Side-chain changes in a minibinder directed at an actinomycete ankyrin repeat protein

The starting design is a helical minibinder of 94 residues that rests its third and fourth helices against the target, a set of three ankyrin repeats from Actinomycetes that may be one domain of a larger protein. All structures and outcomes described here are computed predictions, and none is a laboratory measurement.

Target sequence: MSGYWTPAPHAVEQEDAETLARLLAAGSDPDEVFGDMTLLTHAIDVEGDGALQSRGPLTVHTTAALPAFGADPEPADPGGRTPVDMAKHDGHDLATRLLHTHIGRRAAHGG

Starting design: SGEEEEEAEEILEILKNTPDEKLDEKVDEIRSIVESIKGKVDSLPHSEELKRMIKEVIEQILNRLENIKNEPDNDTYKRALRRKAFVLSFMLNQ

At the center of the interface, binder Arg79, Arg83 and Lys84 on helix 4 and Arg64 on helix 3 face an acidic patch formed by target Glu13, Asp45, Asp49 and Asp90. Farther along helix 4, binder Phe86 and Phe90 lie against target loops bearing Trp5 and Phe34. Each design below is made from, and compared with, the best design so far, called the template.

The first design carries F86Y, at a helix 4 phenylalanine that rests on target Phe34 and Gly35. It outperforms the starting design in silico and becomes the template. Tyrosine keeps the same contacts, so these do not explain the gain, although a hydroxyl may suit a partly exposed ring.

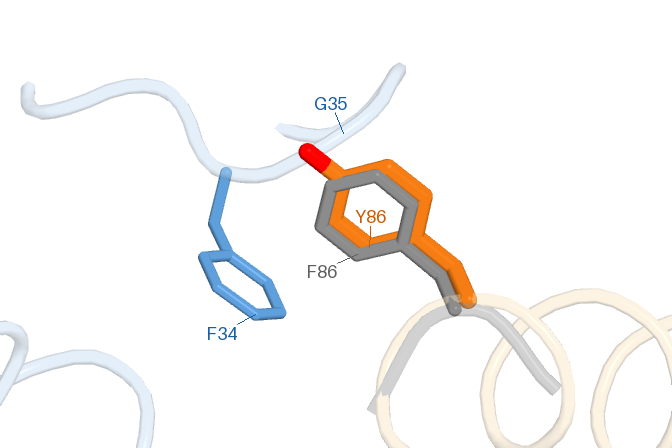
Binder change F86Y beside target Phe34 and Gly35, with the old side chain in gray, the new one in orange and target residues in blue. The close-ups each come from a single predicted structure, whose polar contacts are dashed; the description keeps to bonds found in a majority of the models.

R83Y replaces the helix 4 arginine that forms salt bridges with target Glu13, Asp45 and Asp49 and lies against Met37 and Val46. The predicted effect is strongly negative, and the arginine stays. The variant cannot be placed reliably on the target, probably because a neutral ring cannot compensate the clustered carboxylates.

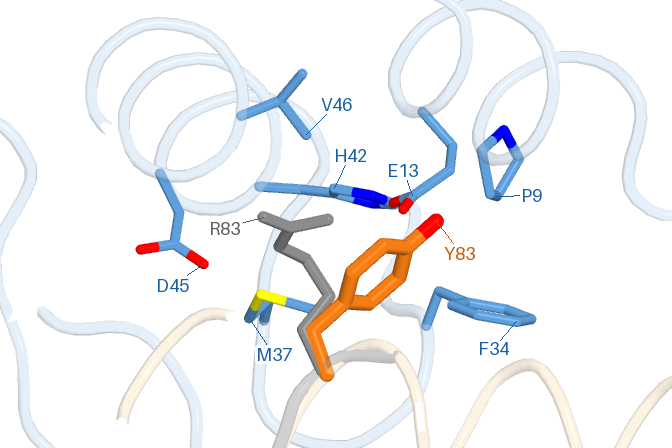
R83Y overlaid on the template's pose, near target Glu13, Met37, Asp45 and Val46.

At the next position, K84R exchanges a lysine paired with target Glu13 for another basic residue. This design is predicted to bind far more weakly and is set aside. Its binding geometry is uncertain, but the result suggests that positive charge alone is insufficient here.

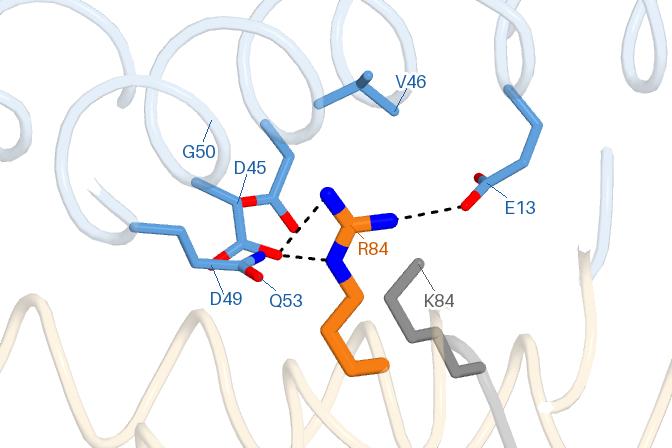
K84R with target Glu13, Asp45, Asp49 and Gln53.

S47N, A80G and K84L are made together. In the template, binder Ser47 hydrogen bonds from a loop to target Tyr4, Ala80 on helix 4 sits against target Asp49, and Lys84 pairs with target Glu13. The combination is computed to be unfavorable and is dropped. Asn47 has no stable partner, Gly80 and Leu84 only graze the target, and binder Arg64 loses its hydrogen bond to target Gln53. These losses plausibly outweigh contacts gained elsewhere on helix 4, but no single change can be blamed.

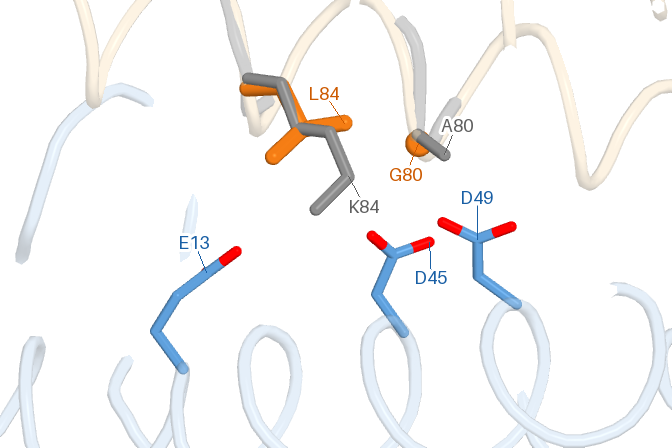
A80G and K84L opposite target Glu13, Asp45 and Asp49.

F90N puts a small amide near the end of helix 4, where phenylalanine touches target Thr6 and Phe34. The predicted effect is neutral, and the template is unchanged. Asparagine lies against target Trp5 and Phe34, and binder Thr76 and Arg83 pick up contacts, so an aromatic ring appears dispensable here.

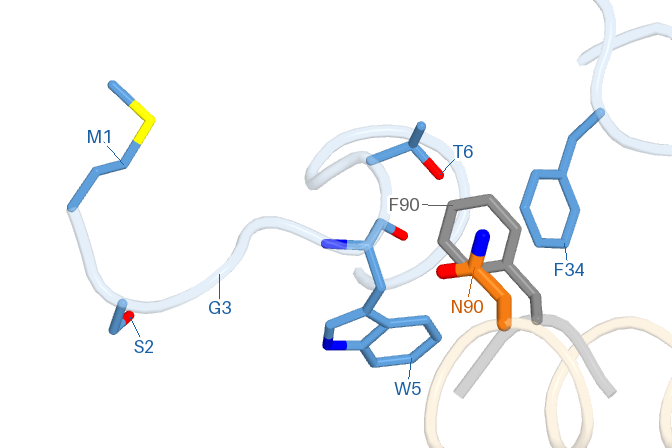
F90N near target Trp5, Thr6 and Phe34.

On helix 3, R64K alters an arginine that forms a salt bridge with target Asp49, hydrogen bonds to target Gln53 and lies against both. The design underperforms by a wide margin in silico and is not kept. Lysine preserves both polar interactions and loses only the packing against Gln53. The broad guanidinium group may fit better, but this small difference hardly explains so large an effect.

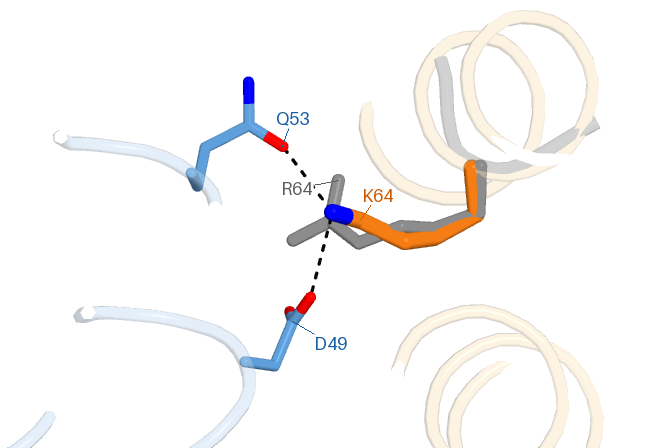
R64K with target Asp49 and Gln53.

K84Q substitutes a neutral amide for the lysine that pairs with target Glu13. The change is computed to be highly unfavorable, and lysine is retained. No dependable model of the complex emerges. Taken with K84R, this suggests that both the charge and the shape of lysine matter.

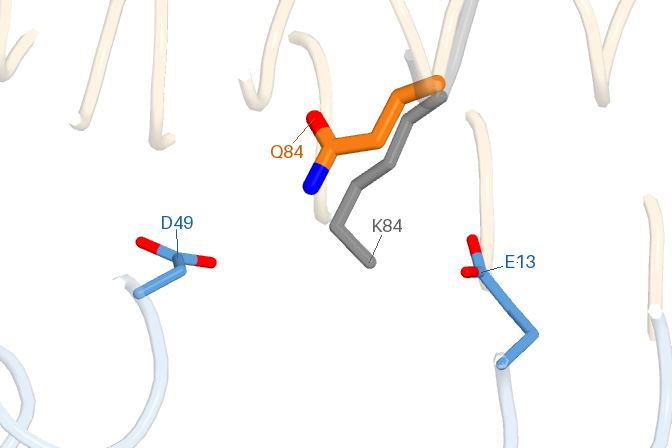
K84Q near target Glu13 and Asp49.

Y86R places arginine where the binder's tyrosine covers target Phe34 and Gly35. Predicted binding is weaker, so tyrosine remains. Arginine reaches the same residues, but a flexible, charged chain may cover this nonpolar spot less well than an aromatic ring.

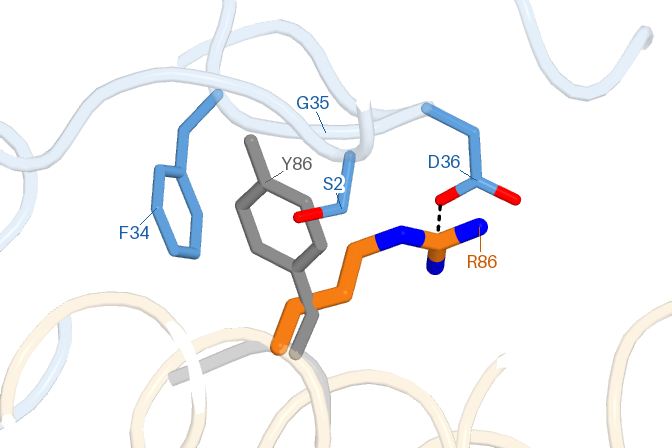
Y86R beside target Phe34, Gly35 and Asp36.

A80S adds a hydroxyl to the alanine that sits against target Asp49. The predicted effect is large and negative, and the change is discarded. The binder has no well-defined placement, which leaves the cause uncertain. There may be little room for a polar group among the surrounding salt bridges.

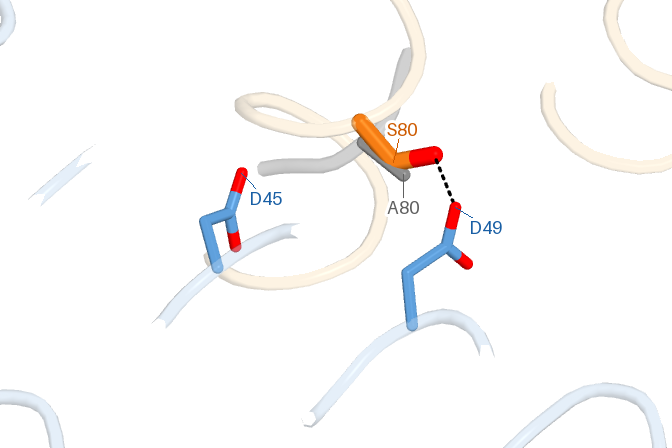
A80S with target Asp45 and Asp49.

M53E changes a helix 3 methionine that leans on target Tyr4 and His10. The design is predicted to bind more tightly and becomes the template. Glutamate stays against Tyr4 and hydrogen bonds to target Tyr4, Trp5 and His10. Elsewhere, binder Thr76 gains a hydrogen bond to target Asp90, and binder Arg83 settles against target Asp45. A polar side chain probably suits the hydrogen-bonding groups near the target's N terminus better than methionine does.

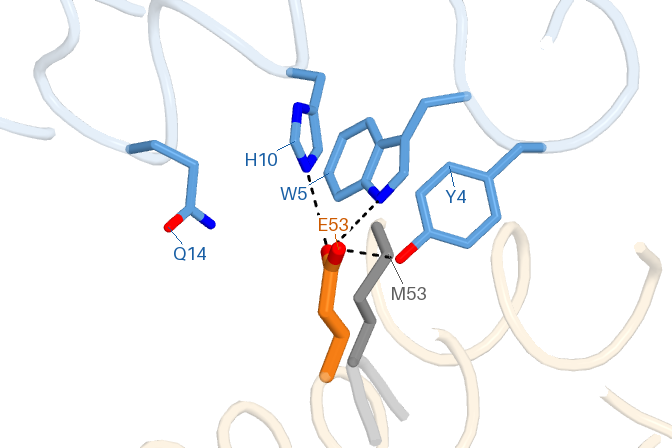
M53E among target Tyr4, Trp5, His10 and Gln14.

The next design combines E49F, E53R and F90Q. Binder Glu49 on helix 3 grazes target Tyr4, Glu53 makes the hydrogen bonds just described, and Phe90 touches target Trp5 and Phe34. The design markedly underperforms in silico, and none of its changes is kept. Phe49 finds no lasting contact, Arg53 shifts to target His10 and Gln14, and Gln90 keeps the old neighbors. The departure of residue 53 from target Tyr4 and Trp5 may contribute, but its effect is not isolated.

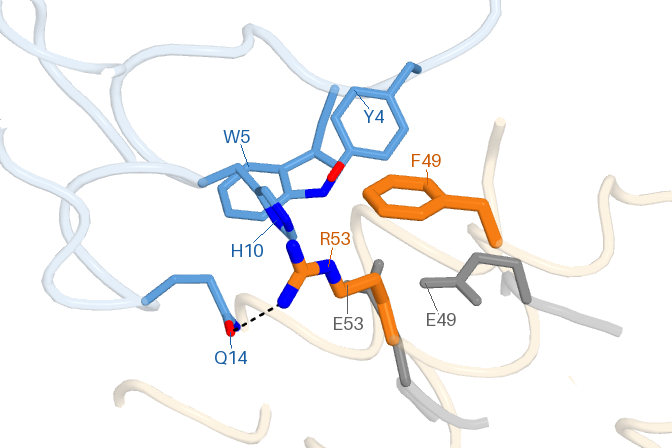
E53R and E49F with target Tyr4, Trp5, His10 and Gln14.

F90L replaces the ring lying on target Trp5 and Phe34 with an aliphatic side chain. The predicted effect is negative, and phenylalanine stays. Leucine keeps both contacts, but binder Leu50 and Glu53 lose theirs with target Tyr4. Since asparagine is tolerated on an earlier template, the cost may come from this indirect shift more than from losing the ring.

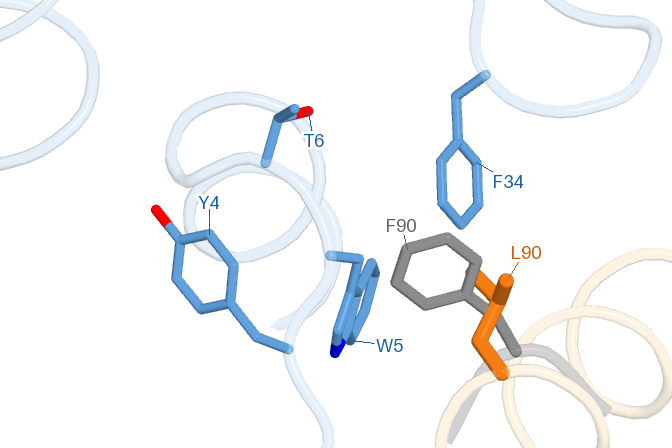
F90L near target Tyr4, Trp5, Thr6 and Phe34.

Near the start of helix 4, T76I alters a threonine that touches target Asp49 and Leu52 and hydrogen bonds to target Asp90. The change is computed to be favorable and is carried forward. Isoleucine gives up the hydrogen bond but lies against all of these residues, and binder Arg79 adds packing against target Asp45. Extra nonpolar surface beside Leu52 probably more than repays the lost bond.

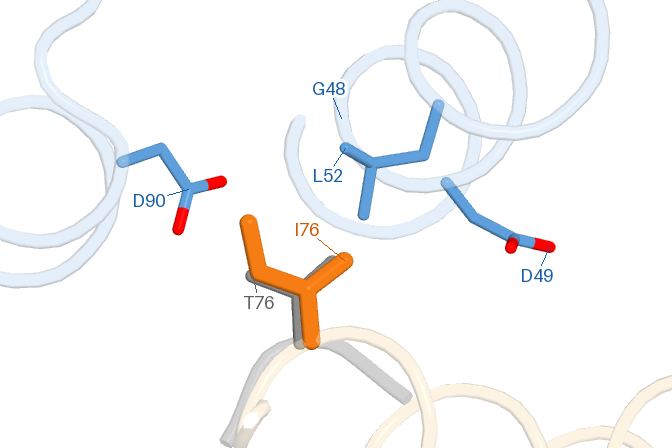
T76I with target Gly48, Asp49, Leu52 and Asp90.

N74V, Y77I and K84R are introduced together. Binder Asn74, in a loop, brushes target Leu52, Tyr77 on helix 4 rests on that same leucine, and Lys84 pairs with target Glu13. Much weaker binding is predicted, and the template stands. Neither Val74 nor Ile77 holds a contact, and Arg84 turns from Glu13 to target Asp49. K84R is strongly unfavorable alone on an earlier template and could account for much of the result, though the other changes may add to it.

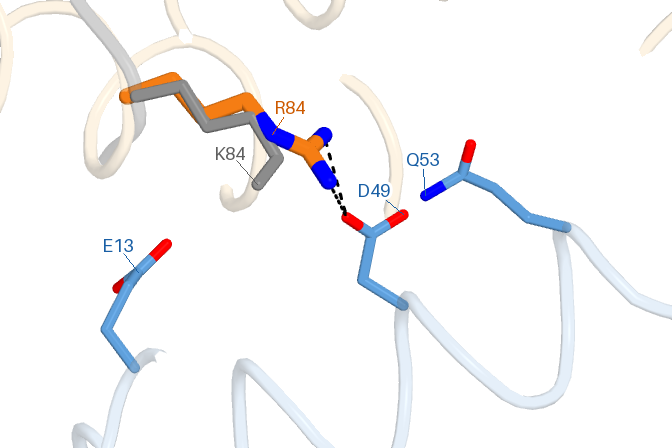
K84R beside target Glu13, Asp49 and Gln53.

L50D puts a carboxylate on helix 3 where leucine touches target Tyr4. The design performs on a par with the template in silico and is not adopted. Aspartate makes only glancing contact with Tyr4, which suggests that the leucine's packing contributes little.

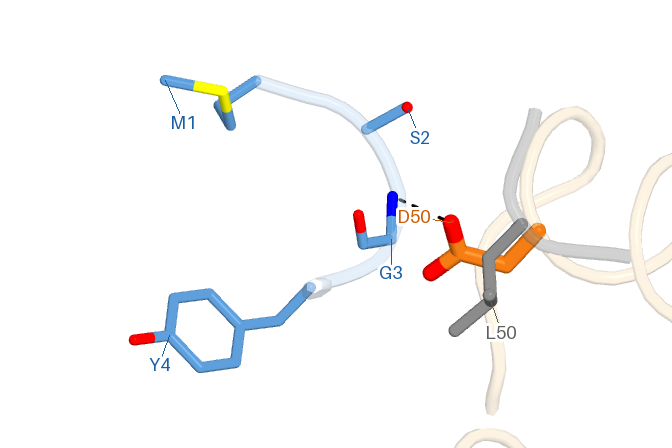
L50D near target Ser2, Gly3 and Tyr4.

Another design joins V57P, V87I and M91L. Binder Val57 on helix 3 has no persistent target contact, while Val87 and Met91 on helix 4 both touch target Trp5. The predicted effect is positive, and all three changes enter the template. Pro57 remains out of contact, Leu91 stays on Trp5, and Ile87 reaches target Glu13 and Phe34 as well as Trp5. Nearby, binder Ser47 and Glu49 engage target Tyr4, binder Glu53 trades target His10 for Ser2, and binder Phe90 leaves Trp5. Fuller packing by isoleucine is one possible cause and a proline-induced adjustment of helix 3 is another, but they cannot be separated.

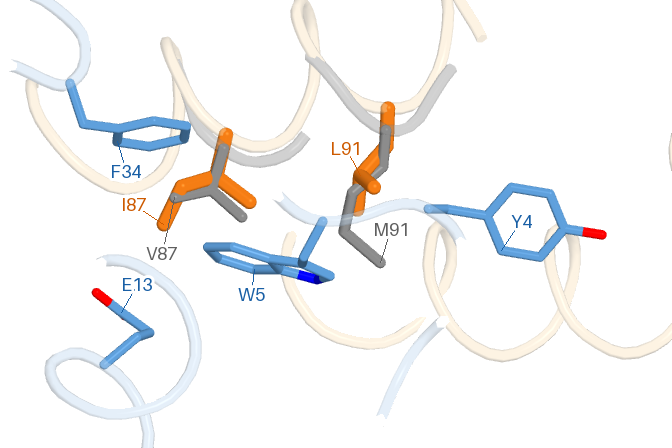
V87I and M91L with target Tyr4, Trp5, Glu13 and Phe34.

R64I places a branched hydrophobic residue where arginine pairs with target Asp49 and lies against target Gln53. The design underperforms in silico, so arginine is retained. Isoleucine only skims Gln53, and binder Asp75 and Ile76 lose contact with target His89 and Gly48, respectively. The missing salt bridge may matter, but lysine keeps it and is still unfavorable, which points to a preference for arginine's reach and shape.

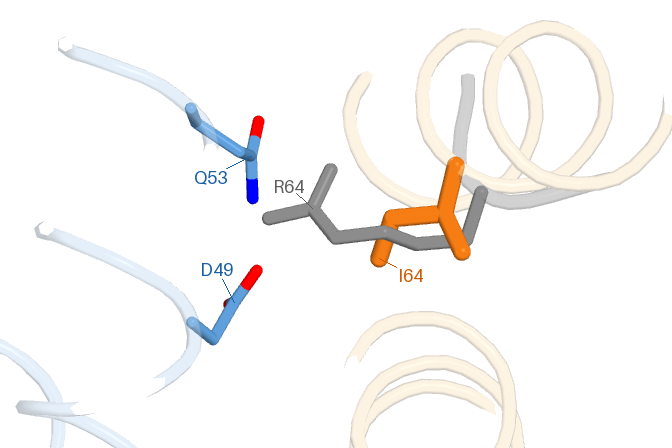
R64I opposite target Asp49 and Gln53.

L50M exchanges the leucine on target Tyr4 for a more flexible nonpolar residue. Predicted binding is essentially unchanged, and leucine stays. Methionine keeps the contact, and together with L50D the result suggests a permissive position.

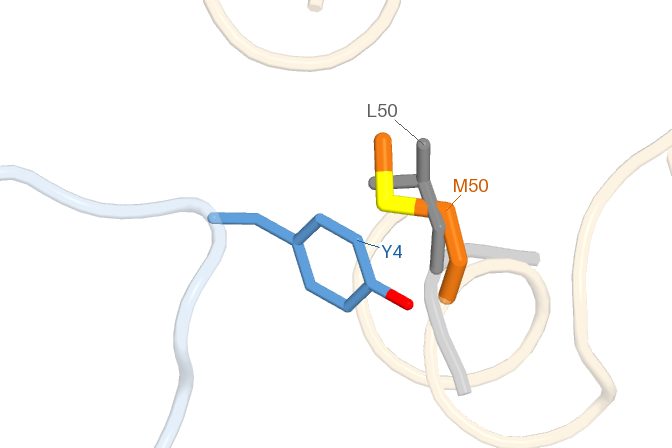
L50M beside target Tyr4.

E53Q removes the charge from the glutamate that now hydrogen bonds to target Ser2 and Trp5. The change is computed to be neutral, and the template keeps glutamate. Glutamine lies only loosely against target Ser2, Tyr4 and Trp5. On this template, therefore, neither the charge nor those hydrogen bonds appear essential, and the earlier gain over methionine may reflect polarity more generally.

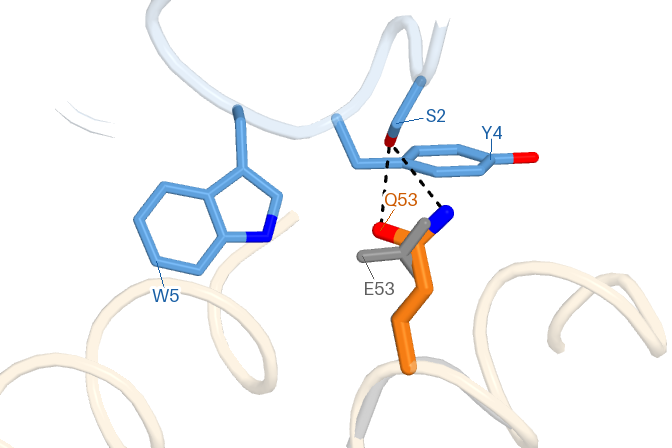
E53Q with target Ser2, Tyr4 and Trp5.

The best design overall carries M53E, V57P, T76I, F86Y, V87I and M91L. It far outperforms the starting design in silico, and its interface is predicted with confidence.

Final design: SGEEEEEAEEILEILKNTPDEKLDEKVDEIRSIVESIKGKVDSLPHSEELKREIKEPIEQILNRLENIKNEPDNDIYKRALRRKAYILSFLLNQ

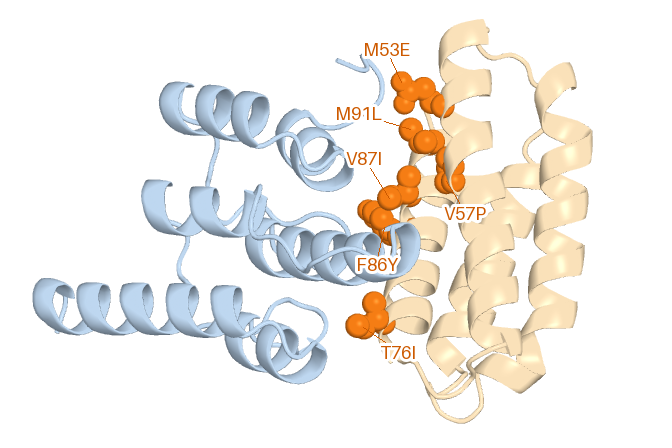
The whole final complex, with the target in pale blue, the binder in pale orange and side chains that differ from the starting design as orange spheres.

Against this target, the predictions favor a closely fitted set of basic residues over the acidic patch. Binder Arg83 pairs with target Glu13, Asp45 and Asp49, binder Lys84 with target Glu13, and binder Arg64 with target Asp49. Binder Arg79 pairs with target Asp45 and Asp90, although no design tests it. Amid these charges, the predictions prefer a small alanine at binder position 80. Every replacement tried at positions 64, 80, 83 and 84 belongs to an unfavorable design, so even swaps between lysine and arginine are best avoided there.

Around this center, the predictions favor isoleucine at binder position 76 beside target Leu52, tyrosine at 86 over target Phe34 and Gly35, and glutamate or glutamine at 53 near the target's N terminus. Binder Ile87 and Leu91, both against target Trp5, are favored as a set with Pro57. Position 50 tolerates either an acidic or a nonpolar side chain, and position 90 accepts phenylalanine or asparagine, whereas leucine at 90 and arginine at 86 are expected to weaken binding.